The starting design was a 122-residue nanobody that sat against a helical, largely basic face of LYR motif-containing protein 5 from Wallemia ichthyophaga, touching it with all three CDRs and part of the framework. Every structure and binding outcome described here came from computational prediction, not from measurement.

Target sequence: MTNQNQRHAAIRLYKELHRIGRDYPNPRYEFHHKLRGMFENPQQISDKLKFLEYIKKETLSLISLAKYREMKRRYGSS

Starting nanobody: QVQLQESGGGLVQAGGSLRLSCAVSGSIISIYMVDWYRQAPGKQRELVASLDDDGDTDYADSVKGRFTITRDNAKNTVYLQMNSLKPEDTAVYYCHALIENLAAGGGVGTYWGQGTQVTVSS

Backbone model:
């Protein structure tokens, strides 16, 4: 990927993470504060791309687990 | 130099309305996302609303249906329309943005405004 392509991918990831972070299961984690911190140093954006993709996968997994637990509580037997 | 300046705060009775403005100035290539945060005394800063450059919006549950974020690209200004205001909405409201600037060696960074006070009395 070129530096411009990596920057555009990182910006897209920021927007996606910002949106899904609202549903982060632990509000004391301060998800948006941590996300903003990742973009304070623009020289490191390309180095952070893999890490940002990892954070996205982990965050979606945690959100999915929380939704699964809610579905089991509401409609299933524990 | 990229600068964010909030305005439109003030004192309003419960049930009233205010519109906050965030004017973005300086050498700007793109504004990718704008957020409104608020901070009441003794509390942590809370994300209230966001709007990205694709037009996608998001709101805290406590303000959904009452607050609307919009953007005027021609003026580089973002608005927060606040209706049906409650005393618990009392806070300093901060504008925040992810911006790509034009400066030599320019890049993408985050910027904060100085804040504007909103006070809702009963």
């Amino acid at each position: 990927m070129t530096n411009q392509n990596q920057r555009h991918a990182a910006i897209r990831l920021y927007k996606e993470l910002h949106r899904i972070g609202r549903d982060y299961p632990n509000p004391r984690y301060e998800f948006h504060h941590k996300l903003r911190g990742m973009f304070e140093n623009p020289q490191q954006i390309s180095d952070k791309l893999k890490f940002l993709e990892y954070i996205k996968k982990e965050t979606l997994s945690l959100i999915s687990l929380a939704k699964y637990r809610e579905m089991k509580r509401r409609y299933g037997s524990s | 130099q990229v600068q964010l300046q909030e305005s439109g705060g003030g004192l309003v009775q419960a049930g009233g309305s205010l519109r906050l403005s965030c004017a973005v100035s300086g050498s700007i290539i793109s504004i990718y996302m704008v957020d409104w945060y608020r901070q009441a005394p003794g509390k942590q800063r809370e994300l209230v609303a966001s709007l990205d450059d694709d037009g996608d919006t998001d709101y805290a549950d406590s303000v959904k249906g009452r607050f609307t974020i919009t953007r005027d690209n021609a003026k580089n200004t973002v608005y927060l329309q606040m209706n049906s205001l409650k005393p618990e909405d009392t806070a300093v409201y901060y504008c925040h943005a992810l911006i790509e600037n034009l400066a030599a060696g320019g890049g993408v960074g985050t910027y904060w405004g100085q804040g504007t006070q909103v006070t809702v009395s009963s």

Residues are numbered sequentially along each chain, not by an antibody scheme. In CDR2, Asp53 and Asp54 formed salt bridges with target Lys15, and Asp58 with target Arg22. In CDR1, Tyr32 and Met33 lay along a target helix, and Asp35 hydrogen-bonded to its His18. CDR3 paired Glu100 with target Arg7 and supplied nonpolar contacts through Leu98 and Val108, while framework residues Tyr37 and Trp112 rested against target Arg36. Each mutant was compared with its parent, the best design up to that point.

The first mutant changed threonine 57 to isoleucine in CDR2 and was level with the parent by the score. Thr57 had only grazed target Arg19, and Ile57 made no lasting contact. Although binder Asp56 gained a salt bridge to that arginine, the substitution was not kept.

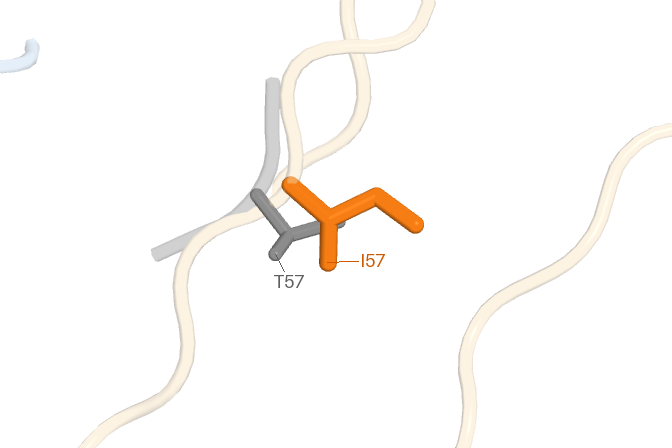
Threonine 57 to isoleucine, with the old side chain gray and the new one orange; target residues, blue in other close-ups, are too distant to appear. Each close-up shows one of several predicted models, with close polar atoms joined by dashes; the text goes by what most predictions agree on, which may be fewer bonds.

Changing aspartate 35 to tyrosine in CDR1 and aspartate 58 to glutamine in CDR2 gave a mutant predicted to bind far more weakly. It removed the carboxylates that had engaged target His18 and Arg22. The complex could not be modelled reliably, so neither substitution could be singled out.

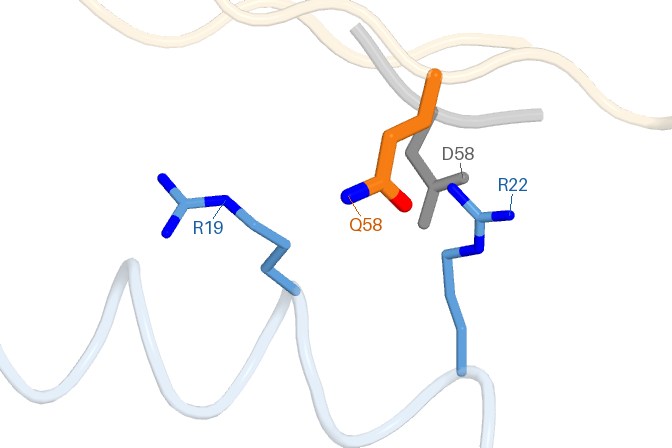
Aspartate 58 to glutamine, with target Arg19 and Arg22.

Glutamate 100 to isoleucine, in CDR3, was inferior by the score. A hydrocarbon side chain cannot form the salt bridge to target Arg7, which probably explained the loss, though the mutant's placement was uncertain.

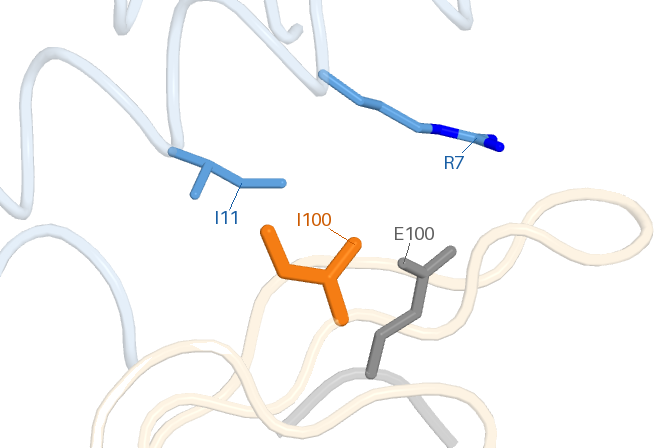
Glutamate 100 to isoleucine, with target Arg7 and Ile11.

With threonine 110 changed to isoleucine, also in CDR3, predicted binding weakened. Thr110 had lightly touched target Arg36, Phe39 and Glu40. Its hydroxyl may have suited this partly charged patch, but no dependable structure of the mutant emerged to confirm that.

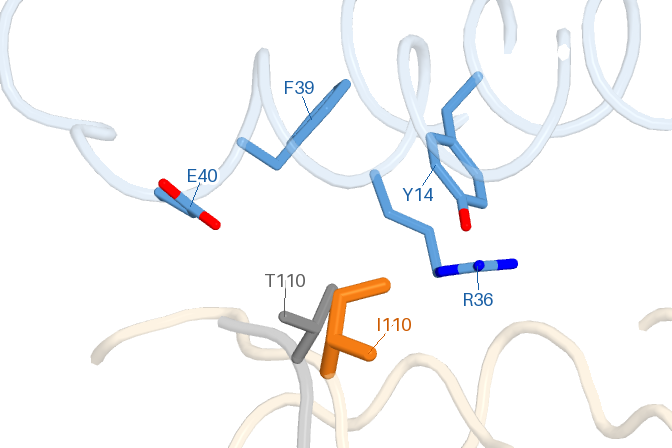
Threonine 110 to isoleucine, with target Tyr14, Arg36, Phe39 and Glu40.

A CDR2 mutant combining aspartate 53 to arginine with aspartate 58 to glutamate was far inferior by the score. The first substitution put a positive charge where an acid had paired with target Lys15, and the second lengthened the partner of target Arg22. Repulsion was a plausible cause, but the two were not separated and the binding mode was unresolved.

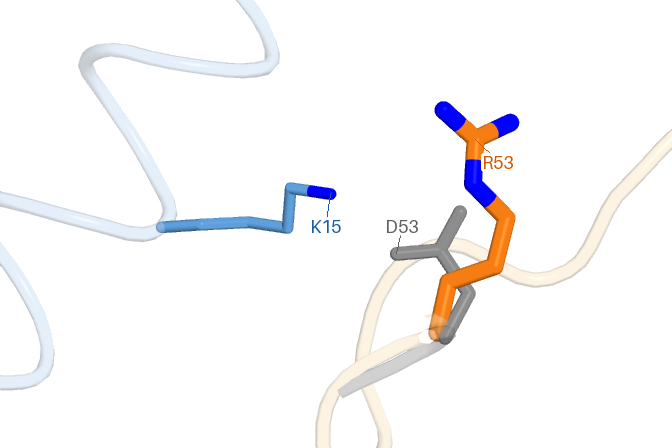
Aspartate 53 to arginine, laid onto the parent's pose, with target Lys15.

The mutant with tyrosine 32 changed to phenylalanine in CDR1 was predicted to bind more weakly. Both rings lay against target Ile11, and binder Asp52 and Asp56 even gained salt bridges to target Arg19. The contacts did not explain the cost of losing the hydroxyl.

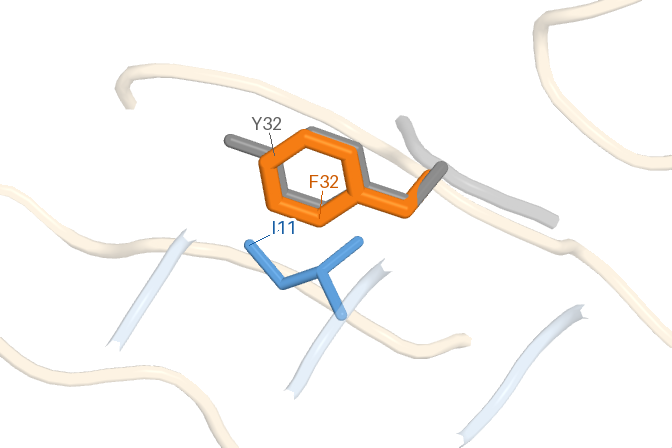
Tyrosine 32 to phenylalanine, with target Ile11.

Isoleucine 29 to leucine in CDR1, together with glycine 107 to aspartate in CDR3, was superior by the score, and this mutant became the parent. Position 29 had no stable contact before or after, and Asp107 only brushed target Arg7. Elsewhere, binder Asp56 gained a salt bridge to target Arg19, and binder Thr110 settled against target Phe39 and hydrogen-bonded to target Glu40. The benefit may thus have been indirect, and could not be assigned to either substitution.

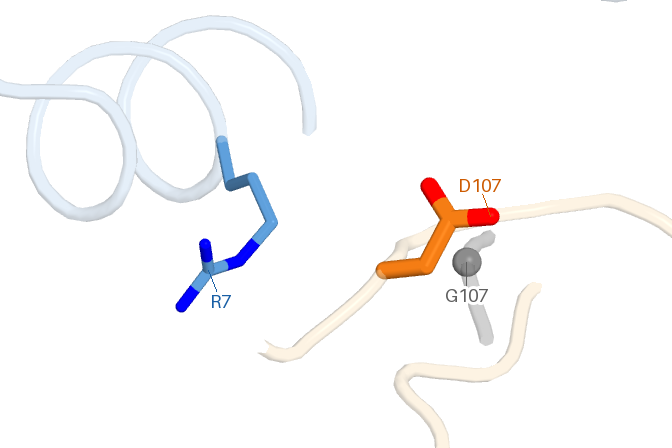
Glycine 107 to aspartate, with target Arg7.

Weaker binding was predicted for aspartate 35 to serine combined with valine 108 to alanine. Ser35 lost the hydrogen bond to target His18. In CDR3, Val108 had nestled against target Arg7, Ile11 and Phe39, whereas alanine scarcely reached the phenylalanine. Both replacements may have been too short.

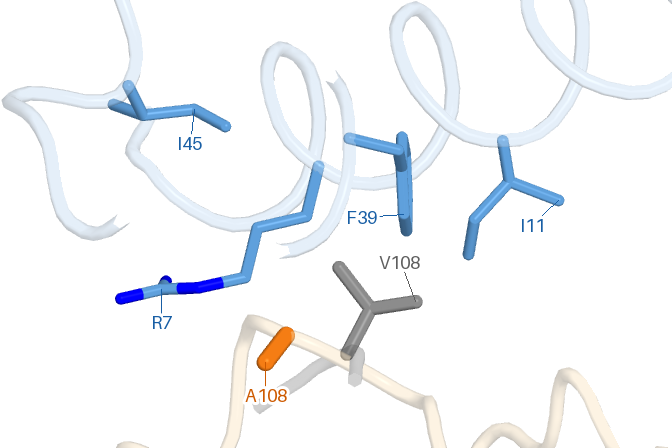
Valine 108 to alanine, with target Arg7, Ile11, Phe39 and Ile45.

Threonine 110 to isoleucine, repeated on the new parent, was far inferior by the score. Here Thr110 had a hydrogen bond to target Glu40 that an isoleucine side chain cannot make. The mutant could not be placed with confidence, but the larger penalty suggested that the position mattered more once it was engaged.

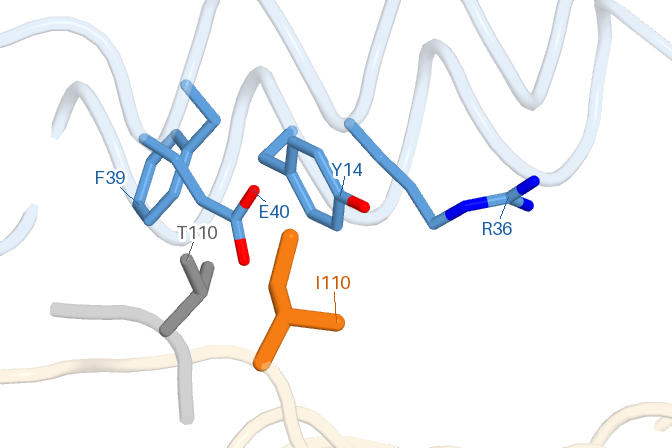
Threonine 110 to isoleucine, among target Tyr14, Arg36, Phe39 and Glu40.

Pairing aspartate 35 to methionine with glutamate 100 to aspartate made predicted binding much weaker. One substitution removed the carboxylate facing target His18, and the other shortened the acid facing target Arg7. There was no trustworthy pose from which to read new contacts.

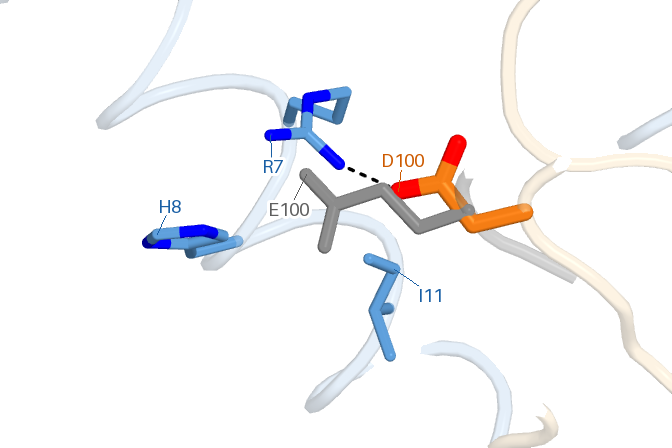
Glutamate 100 to aspartate in the double mutant, with target Arg7, His8 and Ile11.

On its own, glutamate 100 to aspartate was inferior by the score. The salt bridge to target Arg7 survived, but binder Asp56 lost its bridge to target Arg19, so charge alone seemed insufficient without glutamate's reach. The loss was milder than in the double mutant, implying that Met35 had added harm there.

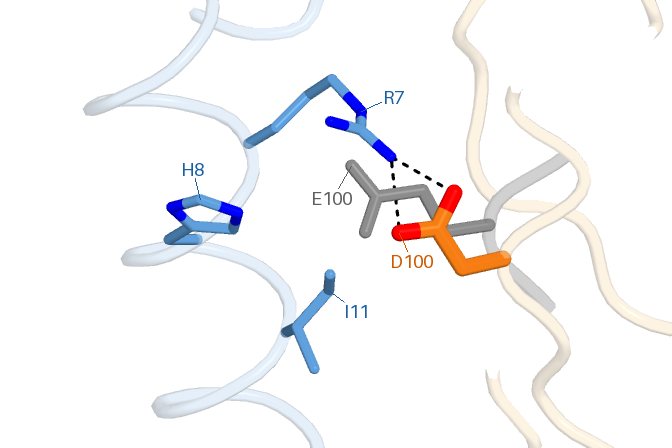
Glutamate 100 to aspartate alone, with target Arg7, His8 and Ile11.

After glutamate 100 was changed to asparagine, the nanobody was predicted to bind more weakly. The short, neutral amide let go of target Arg7 and the pose shifted, with binder Tyr37 losing its hold on target Arg36 and binder Asp58 its packing against target Arg22. Taken together, the replacements suggested that position 100 needed both length and negative charge.

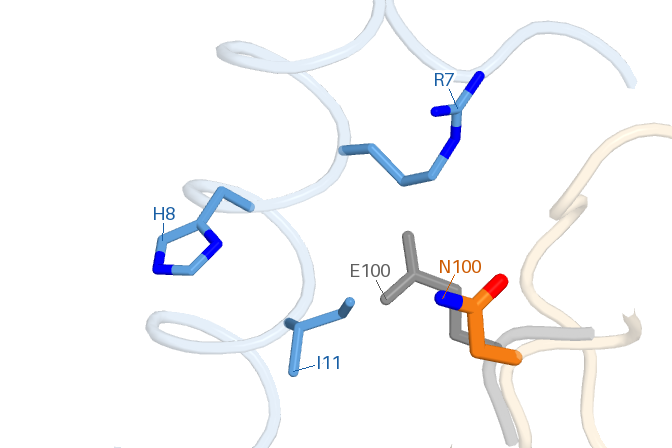
Glutamate 100 to asparagine, with target Arg7, His8 and Ile11.

Aspartate 52 to tyrosine, in CDR2, gave a mutant predicted to bind more tightly, and it was carried forward. Asp52 had rested on target Lys15 without forming a salt bridge. Tyr52 spread across target Lys15, His18 and Arg19 and hydrogen-bonded to the histidine. A ring can cover the nonpolar stems of basic side chains, which probably helped. Binder Asp54 switched its salt bridge from target Lys15 to Arg19, binder Met33 left that lysine, and the backbone of binder Thr110 gained a hydrogen bond to target Glu40.

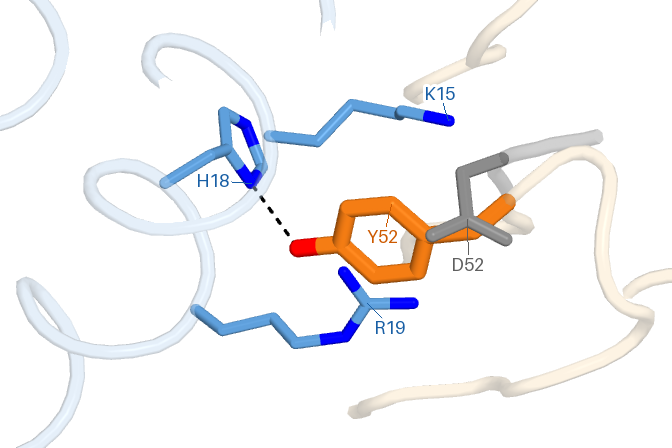
Aspartate 52 to tyrosine, with target Lys15, His18 and Arg19.

By the score, aspartate 35 to threonine with aspartate 54 to serine was far inferior. Thr35 touched target His18 without hydrogen-bonding to it, and Ser54 kept only a glancing contact with target Arg19 in place of a salt bridge. The backbone bond from binder Thr110 to target Glu40 also disappeared. Any of these polar losses could have contributed.

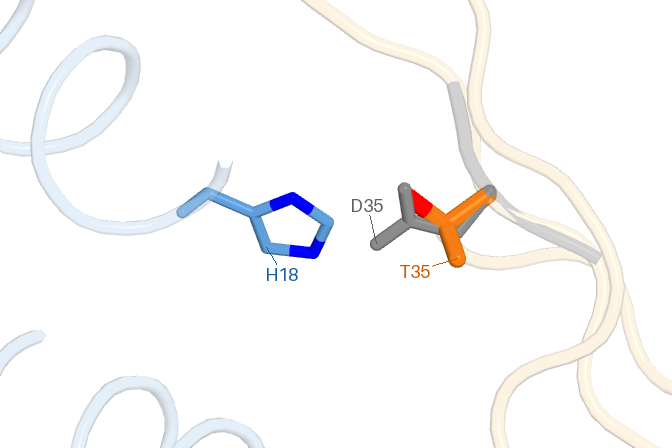
Aspartate 35 to threonine, with target His18.

In CDR3, glycine 106 to tyrosine plus valine 108 to glutamine weakened predicted binding. The backbone of Gly106 had hydrogen-bonded to target Arg7, while Tyr106 found no steady partner. Gln108 gave up valine's packing and merely skimmed target Phe39, and binder Thr110 came away from target Tyr14. As with alanine, a poor fit to the nonpolar patch was plausible but not isolated.

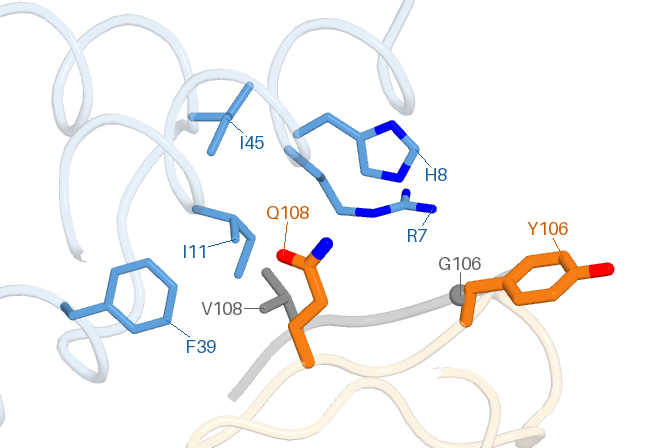
Valine 108 to glutamine and glycine 106 to tyrosine, with target Arg7, His8, Ile11, Phe39 and Ile45.

Methionine 33 to leucine, in CDR1, proved superior by the score and gave the new parent. Leucine lay against target Tyr14 and His18 as methionine had, while binder Tyr52 gained a hydrogen bond to the backbone of target Arg19. The branched, less flexible side chain may have helped the tyrosine seat itself.

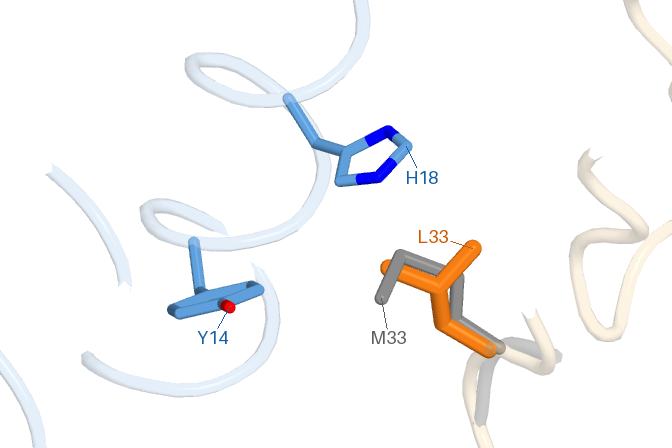
Methionine 33 to leucine, with target Tyr14 and His18.

Threonine 57 to isoleucine, now joined by leucine 102 to arginine in CDR3, left predicted binding about the same, and the parent was retained. Neither position held a steady contact before or after. Binder Glu100 lost its packing against target Ile11 at no evident cost.

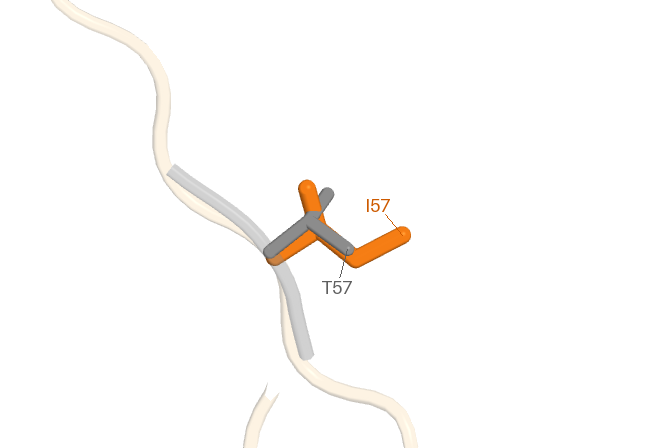
Threonine 57 to isoleucine, with no target residue near enough to draw.

Leucine 102 to arginine alone was comparable to the parent by the score and was not kept. Like leucine, the arginine found no lasting partner, and a new salt bridge between binder Asp56 and target Arg22 brought no clear advantage.

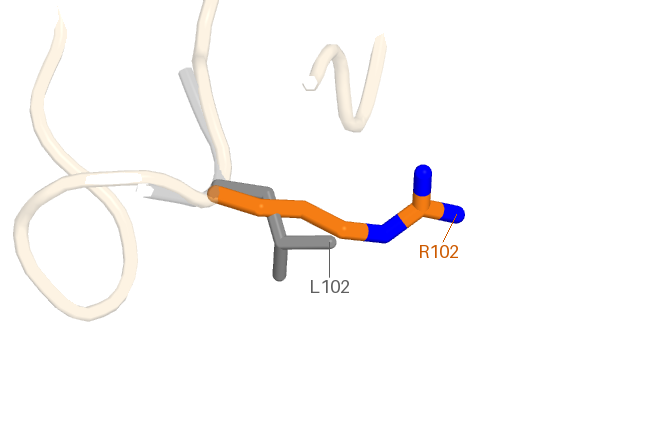
Leucine 102 to arginine, with no target residue near enough to draw.

The best design therefore carried isoleucine 29 to leucine, methionine 33 to leucine, aspartate 52 to tyrosine and glycine 107 to aspartate. It was far superior to the start by the score, and its interface was predicted with moderate confidence.

Final nanobody: QVQLQESGGGLVQAGGSLRLSCAVSGSILSIYLVDWYRQAPGKQRELVASLYDDGDTDYADSVKGRFTITRDNAKNTVYLQMNSLKPEDTAVYYCHALIENLAAGGDVGTYWGQGTQVTVSS

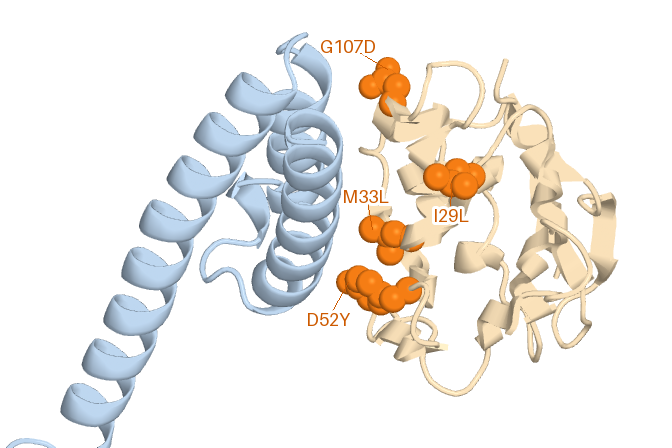
The final complex, with the target pale blue, the binder pale orange and the side chains that differ from the start as orange spheres.

For this target, the predictions favored a binder with acids facing the basic residues: Asp53 for target Lys15, Asp54 and Asp56 for target Arg19, Asp58 for target Arg22, and the long Glu100 for target Arg7. Around target His18 they favored aromatic Tyr52, aliphatic Leu33 and hydrogen-bonding Asp35. Binder Tyr32, Leu98 and Val108 covered the nonpolar patch of target Ile11, Tyr14 and Phe39, polar Thr110 met target Glu40 at its edge, and the framework aromatics held target Arg36. The substitutions at binder positions 57 and 102 offered nothing. The predictions argued against shortening or neutralizing Glu100, putting isoleucine at 110 and removing the hydroxyl of Tyr32. They also discouraged replacing Asp35, Gly106, Val108 or the salt-bridging Asp53, Asp54 and Asp58, although that evidence came from double mutants.